# Minibinder mutants against the molybdopterin synthase catalytic subunit

The target is the bacterial molybdopterin synthase catalytic subunit.

Target sequence: MKKNICVEILETELSLEKAYAFVRDPAHGAVDIFVGTVRNNHLGKEVTGLSYDVHPTLAHQAAQVICEEAIHQWPEAKIYFAHYKGEQKISEMSVVIAVSCAHREEAFAACRYIIEEIKRRMPIWKNEHYQDEKSAWLSGSSLVKDQSEKTRERKSAYC

Starting binder: MNMDKKDMMELFKKGRKIFRLLREAKGGEEESEEEIELKKELRKLYKKLKKEGSMSYKDYVKLMRVMRKANDMLNKEMDEKGLSIGGGRFRMI

Predicted starting complex, target first:
Amino acid sequence: MKKNICVEILETELSLEKAYAFVRDPAHGAVDIFVGTVRNNHLGKEVTGLSYDVHPTLAHQAAQVICEEAIHQWPEAKIYFAHYKGEQKISEMSVVIAVSCAHREEAFAACRYIIEEIKRRMPIWKNEHYQDEKSAWLSGSSLVKDQSEKTRERKSAYC
Amino acid sequence: MNMDKKDMMELFKKGRKIFRLLREAKGGEEESEEEIELKKELRKLYKKLKKEGSMSYKDYVKLMRVMRKANDMLNKEMDEKGLSIGGGRFRMI
């Protein structure tokens, strides 16, 4: 069976090497790879970690359909998609999308299509944790009042 | 493609939780027209799932749109009122 789409929902560390290996093709001169990572900040609040709540069967089905839609638009593309499920720390990879095409314009377009549709259709929720608040989940997942917030911004080293 | 009833029921449970938290965050304020329409759409989709035993991909996408809009409304309300869920945030990606 010719396979030009690979979709994975993983509880183990995502692999850029696996993504590239899947999409490489002698006829394709362009590979575009998008990597989503856990940020230490959201809306001015410092994020210390998060978990991804993913329904693996539904997420796999939804991502497969999205990748198939991309193949209908860019028939020569090869596509790898992986999303992480479970607890993650700052800077860990949560999503990897790799697309290879003959030329860069198609690779960029297909990759952009996939990430935008993933954000619209995927049954994935993240629970973000903030540093300046109690981190314990309340029974029943009830709302609590935020304490006075001091936003701590980490100094980032620019590379 | 059709989405399995058991799997879809788990999503509806999450949808109900989002609306419960939204009502809690609003603390008795009137429901907006958008909130009312989203709840009506959610109930319509739920009844259809129960009747048919599965959900079409098209209706699944409608459900995702409803849940995303509701979750965005919840998070906006939480931001405006300084609320969180155990010192964090529940968000669709």

All structures and binding effects described here are predicted by computation, not measured in a laboratory.

## Arg68Lys and Ser84Thr

Binder Arg68, in helix 3, hydrogen-bonds to the backbone of target Lys119. Loop residue Ser84 pairs backbones with target Val144 and hydrogen-bonds to Asp146.

The mutant comes out ahead in the prediction and becomes the baseline. Lys68 only grazes Lys119, while Thr84 keeps the Val144 pairing without the Asp146 bond. These contacts do not explain the gain, though branched threonine may favor an extended backbone.

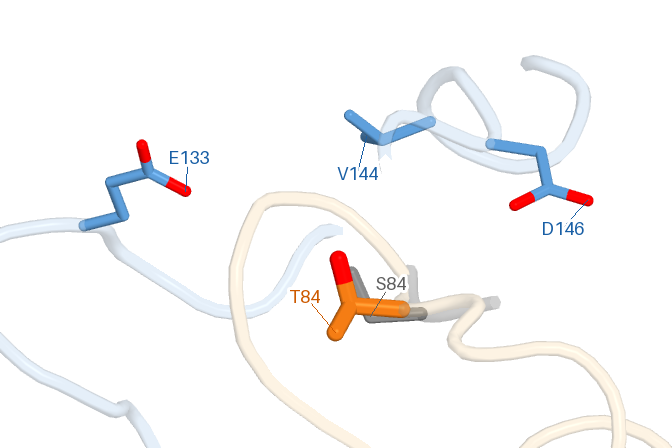
Ser84Thr near target Glu133, Val144 and Asp146, with the old side chain gray, the new one orange and target residues blue. Throughout, dashed lines are the polar contacts of just the one model drawn; the text follows the consensus of the predictions, so the two can differ.

## Tyr57Phe and Asn71His

In binder helix 3, Tyr57 rests against target Ala62 and Val65 and hydrogen-bonds to Arg121. Asn71 hydrogen-bonds to target Trp125.

Predicted binding is weaker. Phe57 touches the same residues but lacks the hydroxyl to bond with Arg121, a plausible cost. His71 still bonds to Trp125, although its effect cannot be separated out.

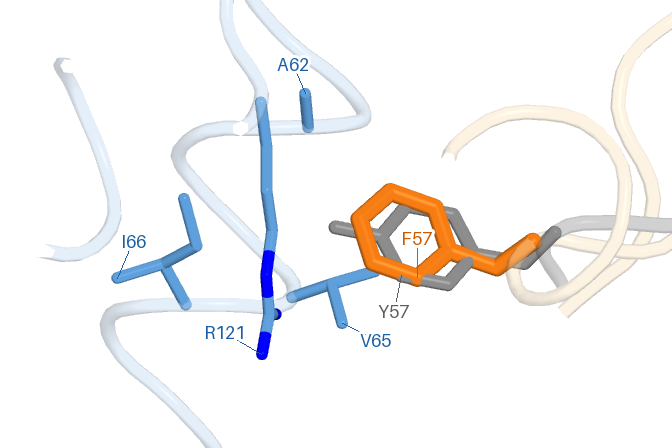
Tyr57Phe beside target Ala62, Val65, Ile66 and Arg121.

## Leu21Phe and Gly88Asn

Leu21, in binder helix 1, contacts target Leu143. Gly88, in the binder's strand, skims target Glu128 and Tyr130.

The prediction is essentially unchanged, so the baseline stays. Phe21 leaves Leu143, while Asn88 meets target Asn127 and hydrogen-bonds to His129. Binder Arg91 loses its bonds to target His42 and Glu128, so gains and losses may cancel.

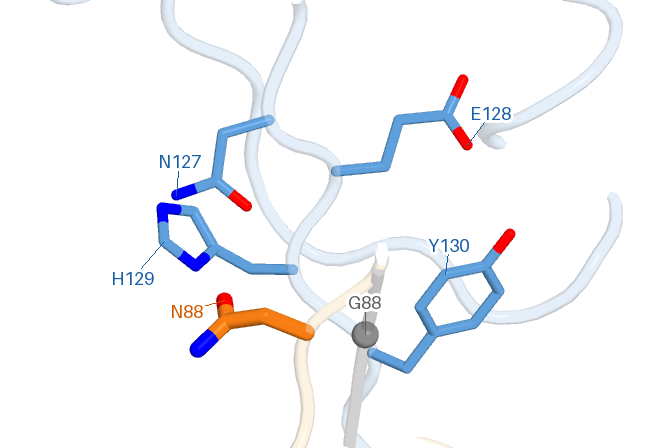
Gly88Asn with target Asn127, Glu128, His129 and Tyr130.

## Leu83Lys and Thr84Ser

In the binder's loop, Leu83 lies against target Leu143, and Thr84 pairs backbones with Val144.

This mutant falls behind in the prediction. Both new residues merely brush target Lys45, and binder Glu24, Met78 and Ile85 lose Leu143. Losing the hydrophobic cluster and the backbone pairing together probably loosens the loop's hold.

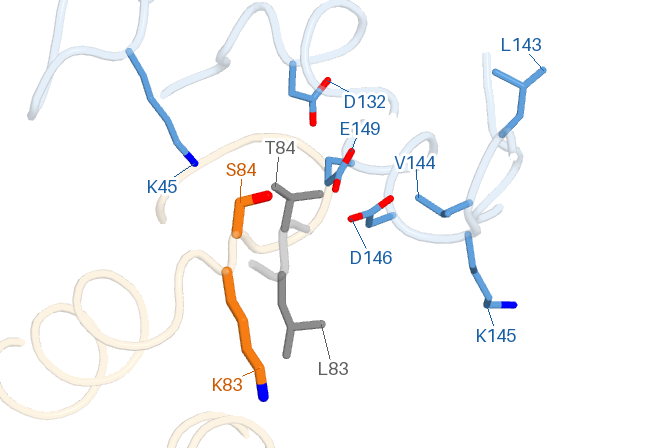
Leu83Lys and Thr84Ser, with target residues including Lys45, Leu143 and Val144.

## Asp7Leu and Leu11Phe

On binder helix 1, Asp7 touches target His55, Thr57 and Leu58, while Leu11 sits against Leu58, Pro123 and Trp125.

Predicted binding is much weaker. Phe11 keeps the same partners, but Leu7 loses Thr57, and binder Glu10 loses its hydrogen bond to target His55. Added bulk may displace the helix, or leucine may suit the polar edge of this patch poorly.

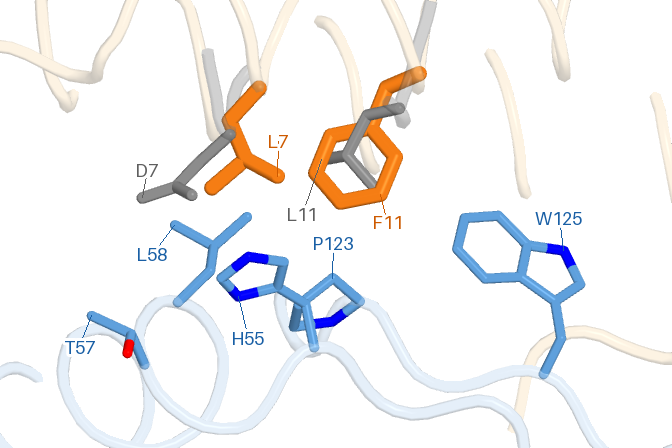
Asp7Leu and Leu11Phe facing target His55, Thr57, Leu58, Pro123 and Trp125.

## Leu21Phe and Leu83Lys

Binder Leu21 and Leu83 both touch target Leu143, from helix 1 and the loop respectively.

The mutant draws level with the baseline in the prediction and is not kept. The binder shifts, bringing Phe21 to target Leu138 and Lys83 to Trp137. Binder Met78 and Ile85 lose Leu143, but Lys14 and Lys17 pick it up, which may compensate for removing Leu83.

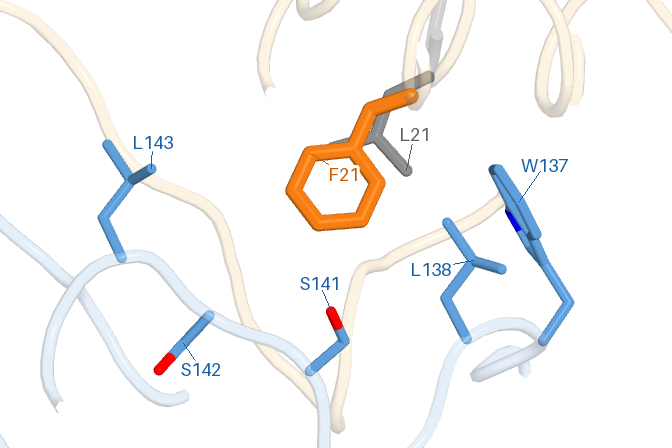
Leu21Phe near target Trp137, Leu138, Ser141, Ser142 and Leu143.

## Met3Ile and Asn71Ser

Met3, near the binder's N terminus, contacts target Leu58 and Gln61. Asn71 holds its hydrogen bond to target Trp125.

The pair comes out far behind in the prediction. Ile3 keeps only Leu58, Ser71 has no lasting contact, and binder Asp7, Met8 and Leu11 each lose packing. Both new side chains are shorter, so insufficient reach is a likely cause.

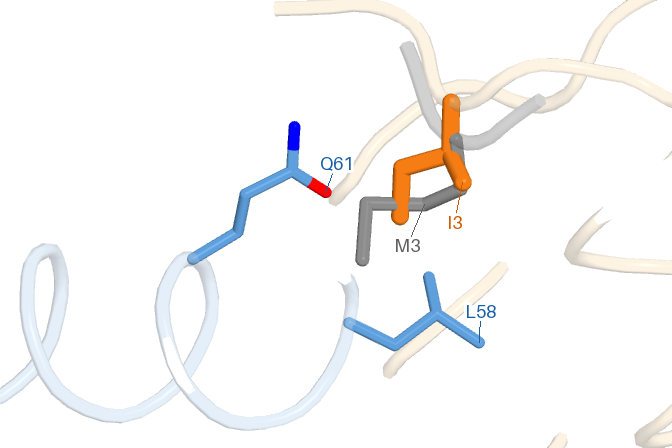
Met3Ile beside target Leu58 and Gln61.

## Glu24Ile and Leu83Phe

Glu24, in binder helix 1, touches target Ser142 and hydrogen-bonds to the backbone of Leu143. Leu83 also contacts Leu143.

Predicted binding weakens. Ile24, unable to form a side-chain hydrogen bond, finds no steady partner, and Phe83 moves to target Trp137 as the binder shifts. Binder Met78 and Ile85 lose Leu143 again, and the new contacts apparently fail to compensate.

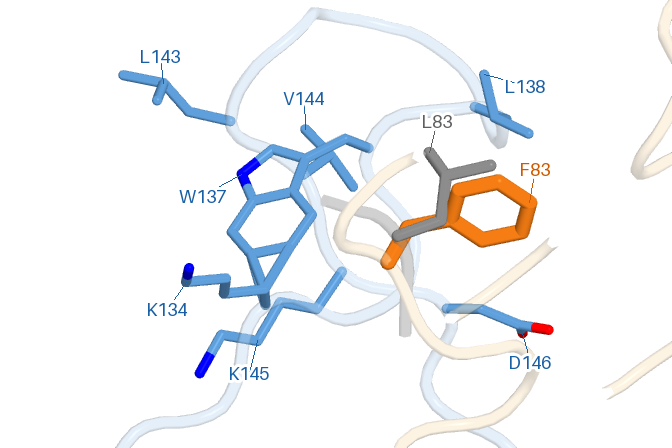
Leu83Phe, with target residues including Trp137, Leu138 and Leu143.

## Asp7Tyr and Arg91Glu

Binder Asp7 contacts target His55, Thr57 and Leu58. On the strand, Arg91 hydrogen-bonds to target His42, forms a salt bridge with Glu128 and pairs backbones with Lys126.

The prediction puts this mutant behind. Tyr7 retains the old partners, while Glu91 keeps only the backbone pairing and binder Arg89 takes over His42. Since an earlier mutant lost the salt bridge without a net penalty, the cost may lie in placing an acid near Glu128, or in tyrosine's bulk.

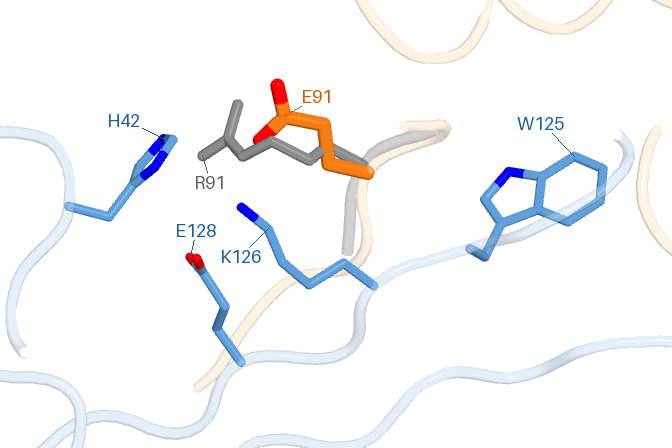
Arg91Glu with target His42, Trp125, Lys126 and Glu128.

## Gly15Ala and Lys26Leu

Gly15 and Lys26 lie in binder helix 1, and neither makes a lasting contact with the target.

Predicted binding is stronger, and both changes join Lys68 and Thr84 in the baseline. The new residues also stay clear of the target. Binder Thr84 gains contact with target Asp146 while Ile85, Phe90 and Ile93 lose contacts, so the interface offers no clear explanation. Alanine favors a helix more than glycine does and may steady the fold, though Leu26 could also contribute.

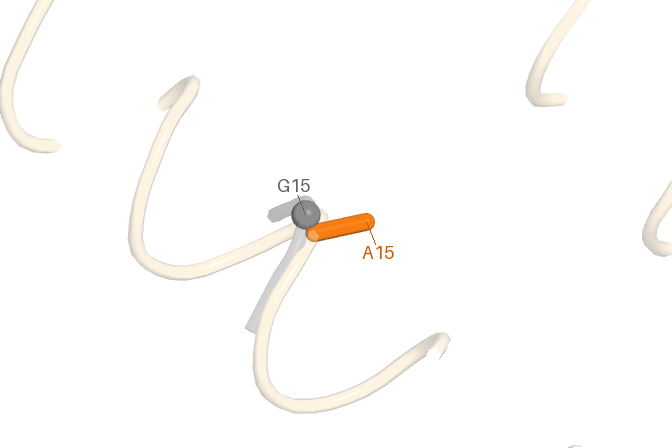
Gly15Ala, with no target residue near enough to be drawn.

## Met8Ile and Gly86Asn

Met8, in binder helix 1, touches target Leu58. Loop residue Gly86 lightly brushes target Glu133, Ala136, Ser142 and Val144.

Predicted binding holds about steady, and the baseline is retained. Ile8 still meets Leu58, suggesting that another hydrophobic side chain can serve there. Asn86 gains target Trp137, while binder Leu11 loses Pro123.

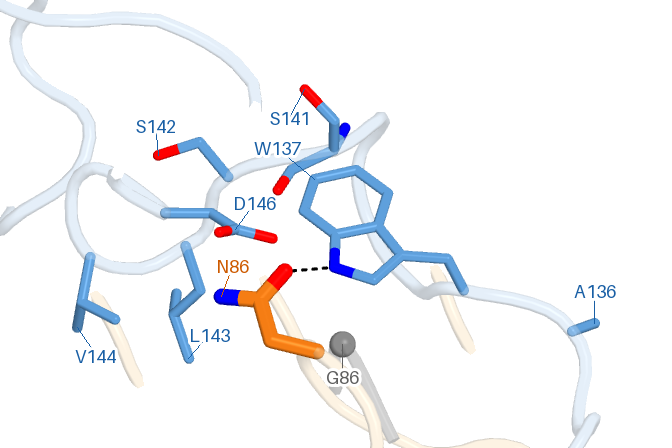
Gly86Asn, with target residues including Ala136, Trp137, Ser142 and Val144.

## Glu10Ser and Lys14Phe

Along binder helix 1, Glu10 hydrogen-bonds to target His55. Lys14 forms a salt bridge with target Asp53 and lies against Trp125.

Predicted binding is far weaker. Ser10 makes only glancing contacts, and Phe14 touches Trp125 and Leu143 but cannot pair with Asp53. Extra hydrophobic contact seems a poor substitute for these polar links.

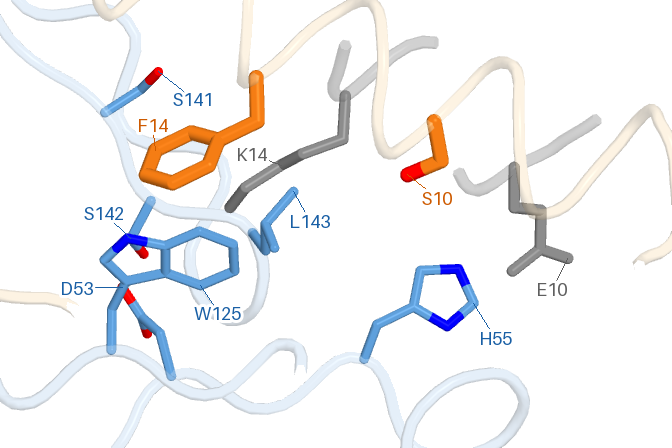
Glu10Ser and Lys14Phe, with target residues including Asp53, His55, Trp125 and Leu143.

## Leu83Ile and Gly86Asn

In the binder's loop, Leu83 contacts target Leu143, while Gly86 only skims the nearby surface.

The mutant ends up behind in the prediction. Ile83 has no stable contact, and Asn86 just grazes target Ser135 and Val144. Binder Met78 loses Leu143, and Gly82 loses its backbone bond to target Asp146. Asn86 was tolerated alongside Ile8, so isoleucine's different branching at position 83 is the likelier cause.

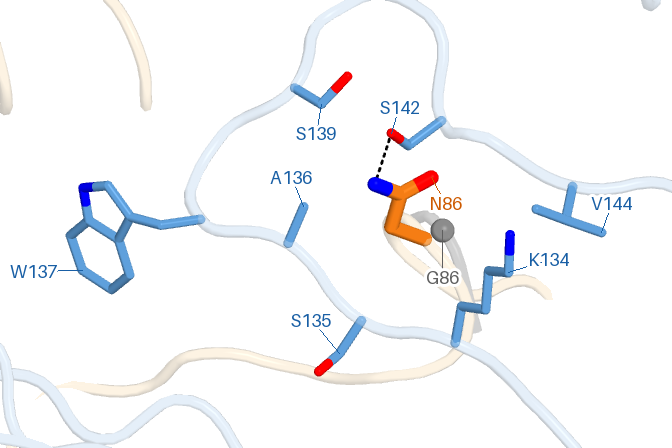
Gly86Asn, with target residues including Ser135, Trp137 and Val144.

## Thr84Ser and Phe90Trp

Binder Thr84 pairs backbones with target Val144 and touches Asp146. Phe90, on the strand, rests against target Trp125 and Asn127.

Here predicted binding is weaker. Ser84 keeps only the pairing and Trp90 only Trp125, while binder Asn71 loses its bond to Trp125. The larger ring may disturb that site, and serine, again part of a mutant predicted to be weaker, may support the loop less well.

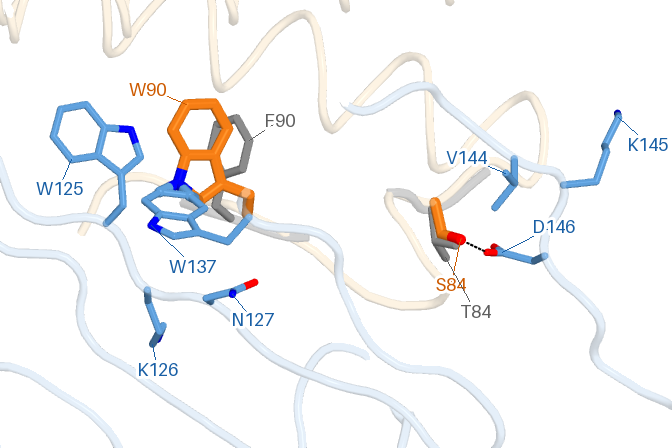
Thr84Ser and Phe90Trp, with target residues including Trp125, Asn127, Val144 and Asp146.

## Asp7Glu and Leu83Ala

Binder Asp7 sits against target His55, Thr57 and Leu58, and Leu83 against Leu143.

The prediction leaves this mutant far behind. Glu7 loses His55, and Ala83 makes only faint contacts. The binder shifts, and Gly82 and Thr84 lose their backbone bonds to the target. Alanine is probably too small to anchor the loop, though lengthening residue 7 may add to the cost.

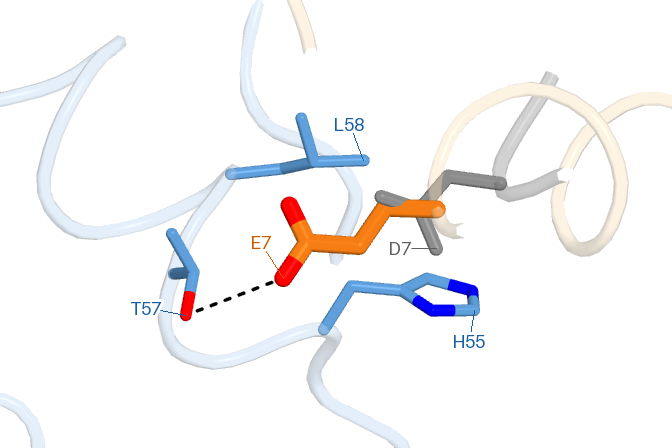
Asp7Glu beside target His55, Thr57 and Leu58.

## Phe90Arg and Met92Ala

On the binder's strand, Phe90 and Met92 both lie against target Trp125, and Phe90 also touches Asn127.

Predicted binding becomes much weaker. Neither new residue holds a contact, binder Asn71 loses its bond to Trp125, and Gly87 loses its backbone bond to target Tyr130. A charged side chain and a small one likely cannot replace the hydrophobic cover over the tryptophan ring.

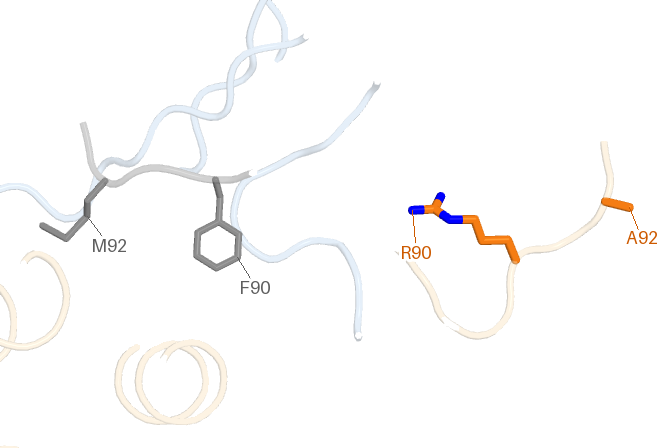
Phe90Arg and Met92Ala, with the old binder overlaid on the new pose and no target residue near enough to be drawn.

## Arg20Glu and Phe90Pro

Arg20, in binder helix 1, hydrogen-bonds to the backbone of target Ser141. Phe90 contacts target Trp125 and Asn127.

This pair comes out behind in the prediction. Glu20 has no steady contact, and Pro90 keeps Asn127 but trades Trp125 for Trp137. As with every replacement of Phe90, binder Asn71 loses its bond to Trp125, suggesting that phenylalanine helps position that ring.

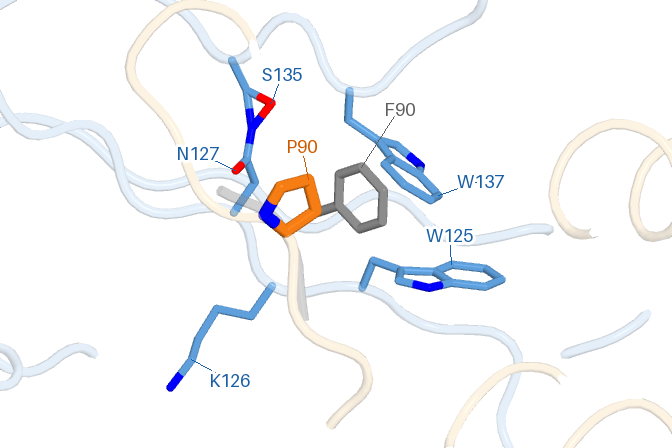
Phe90Pro, with target residues including Trp125, Asn127 and Trp137.

## Leu11Ile and Gly82Val

Binder Leu11 touches target Leu58, Pro123 and Trp125. Loop residue Gly82 forms a backbone bond with target Asp146.

The mutant lands far behind in the prediction. Ile11 exchanges Pro123 for His55, and Val82 keeps the backbone bond. Binder Asn71 and Arg89 lose hydrogen bonds to target Trp125 and Tyr130. Leucine's shape may matter at position 11, or valine may strain the loop, but the contacts do not clearly account for so large a drop.

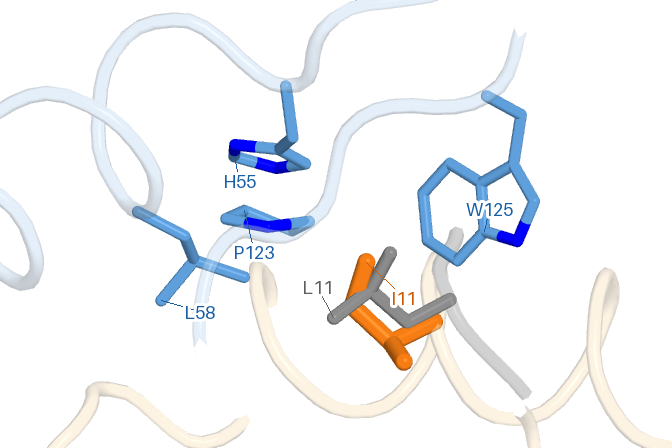
Leu11Ile among target His55, Leu58, Pro123 and Trp125.

## The final design

The best design carries Gly15Ala, Lys26Leu, Arg68Lys and Ser84Thr. Its predicted binding is stronger than the starting binder's, and its interface is modelled with confidence.

Final binder: MNMDKKDMMELFKKARKIFRLLREALGGEEESEEEIELKKELRKLYKKLKKEGSMSYKDYVKLMRVMKKANDMLNKEMDEKGLTIGGGRFRMI

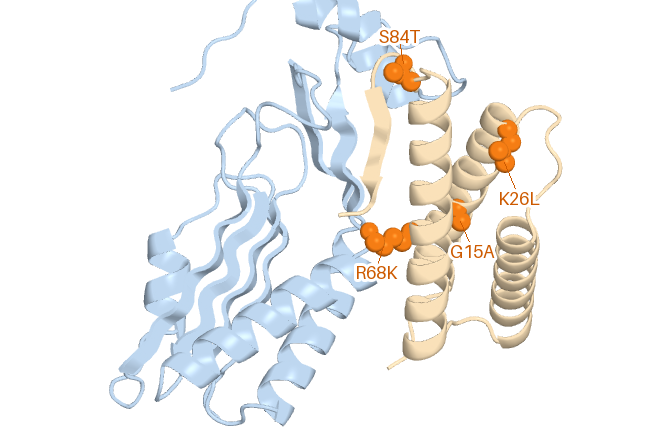
The final complex, with the target pale blue, the binder pale orange and the changed side chains as orange spheres.

## What this target wants

Because the changes came in pairs, preferences at single positions are inferences. The predictions favor hydrophobic cover over target Leu58, Pro123 and Trp125, supplied by binder Met3, Leu11, Phe90 and Met92, with methionine or isoleucine at position 8. They also favor polar partners around that patch: binder Asp7 and Glu10 at target His55, Lys14 at Asp53, Tyr57 at Arg121 and Asn71 at Trp125.

The binder's strand pairs with the target's backbone, and arginine is favored over glutamate at position 91, near target Glu128. The preceding loop does best in the predictions with Leu83 against target Leu143 and Thr84 paired with Val144, although Lys83 is tolerated alongside Phe21. Away from the interface, Ala15 and Leu26 are favored together, possibly for a steadier helix.

The predictions argue against trading polar links for hydrophobic bulk, shortening side chains that reach Trp125, and assuming that isoleucine can stand in for leucine at binder positions 11 and 83.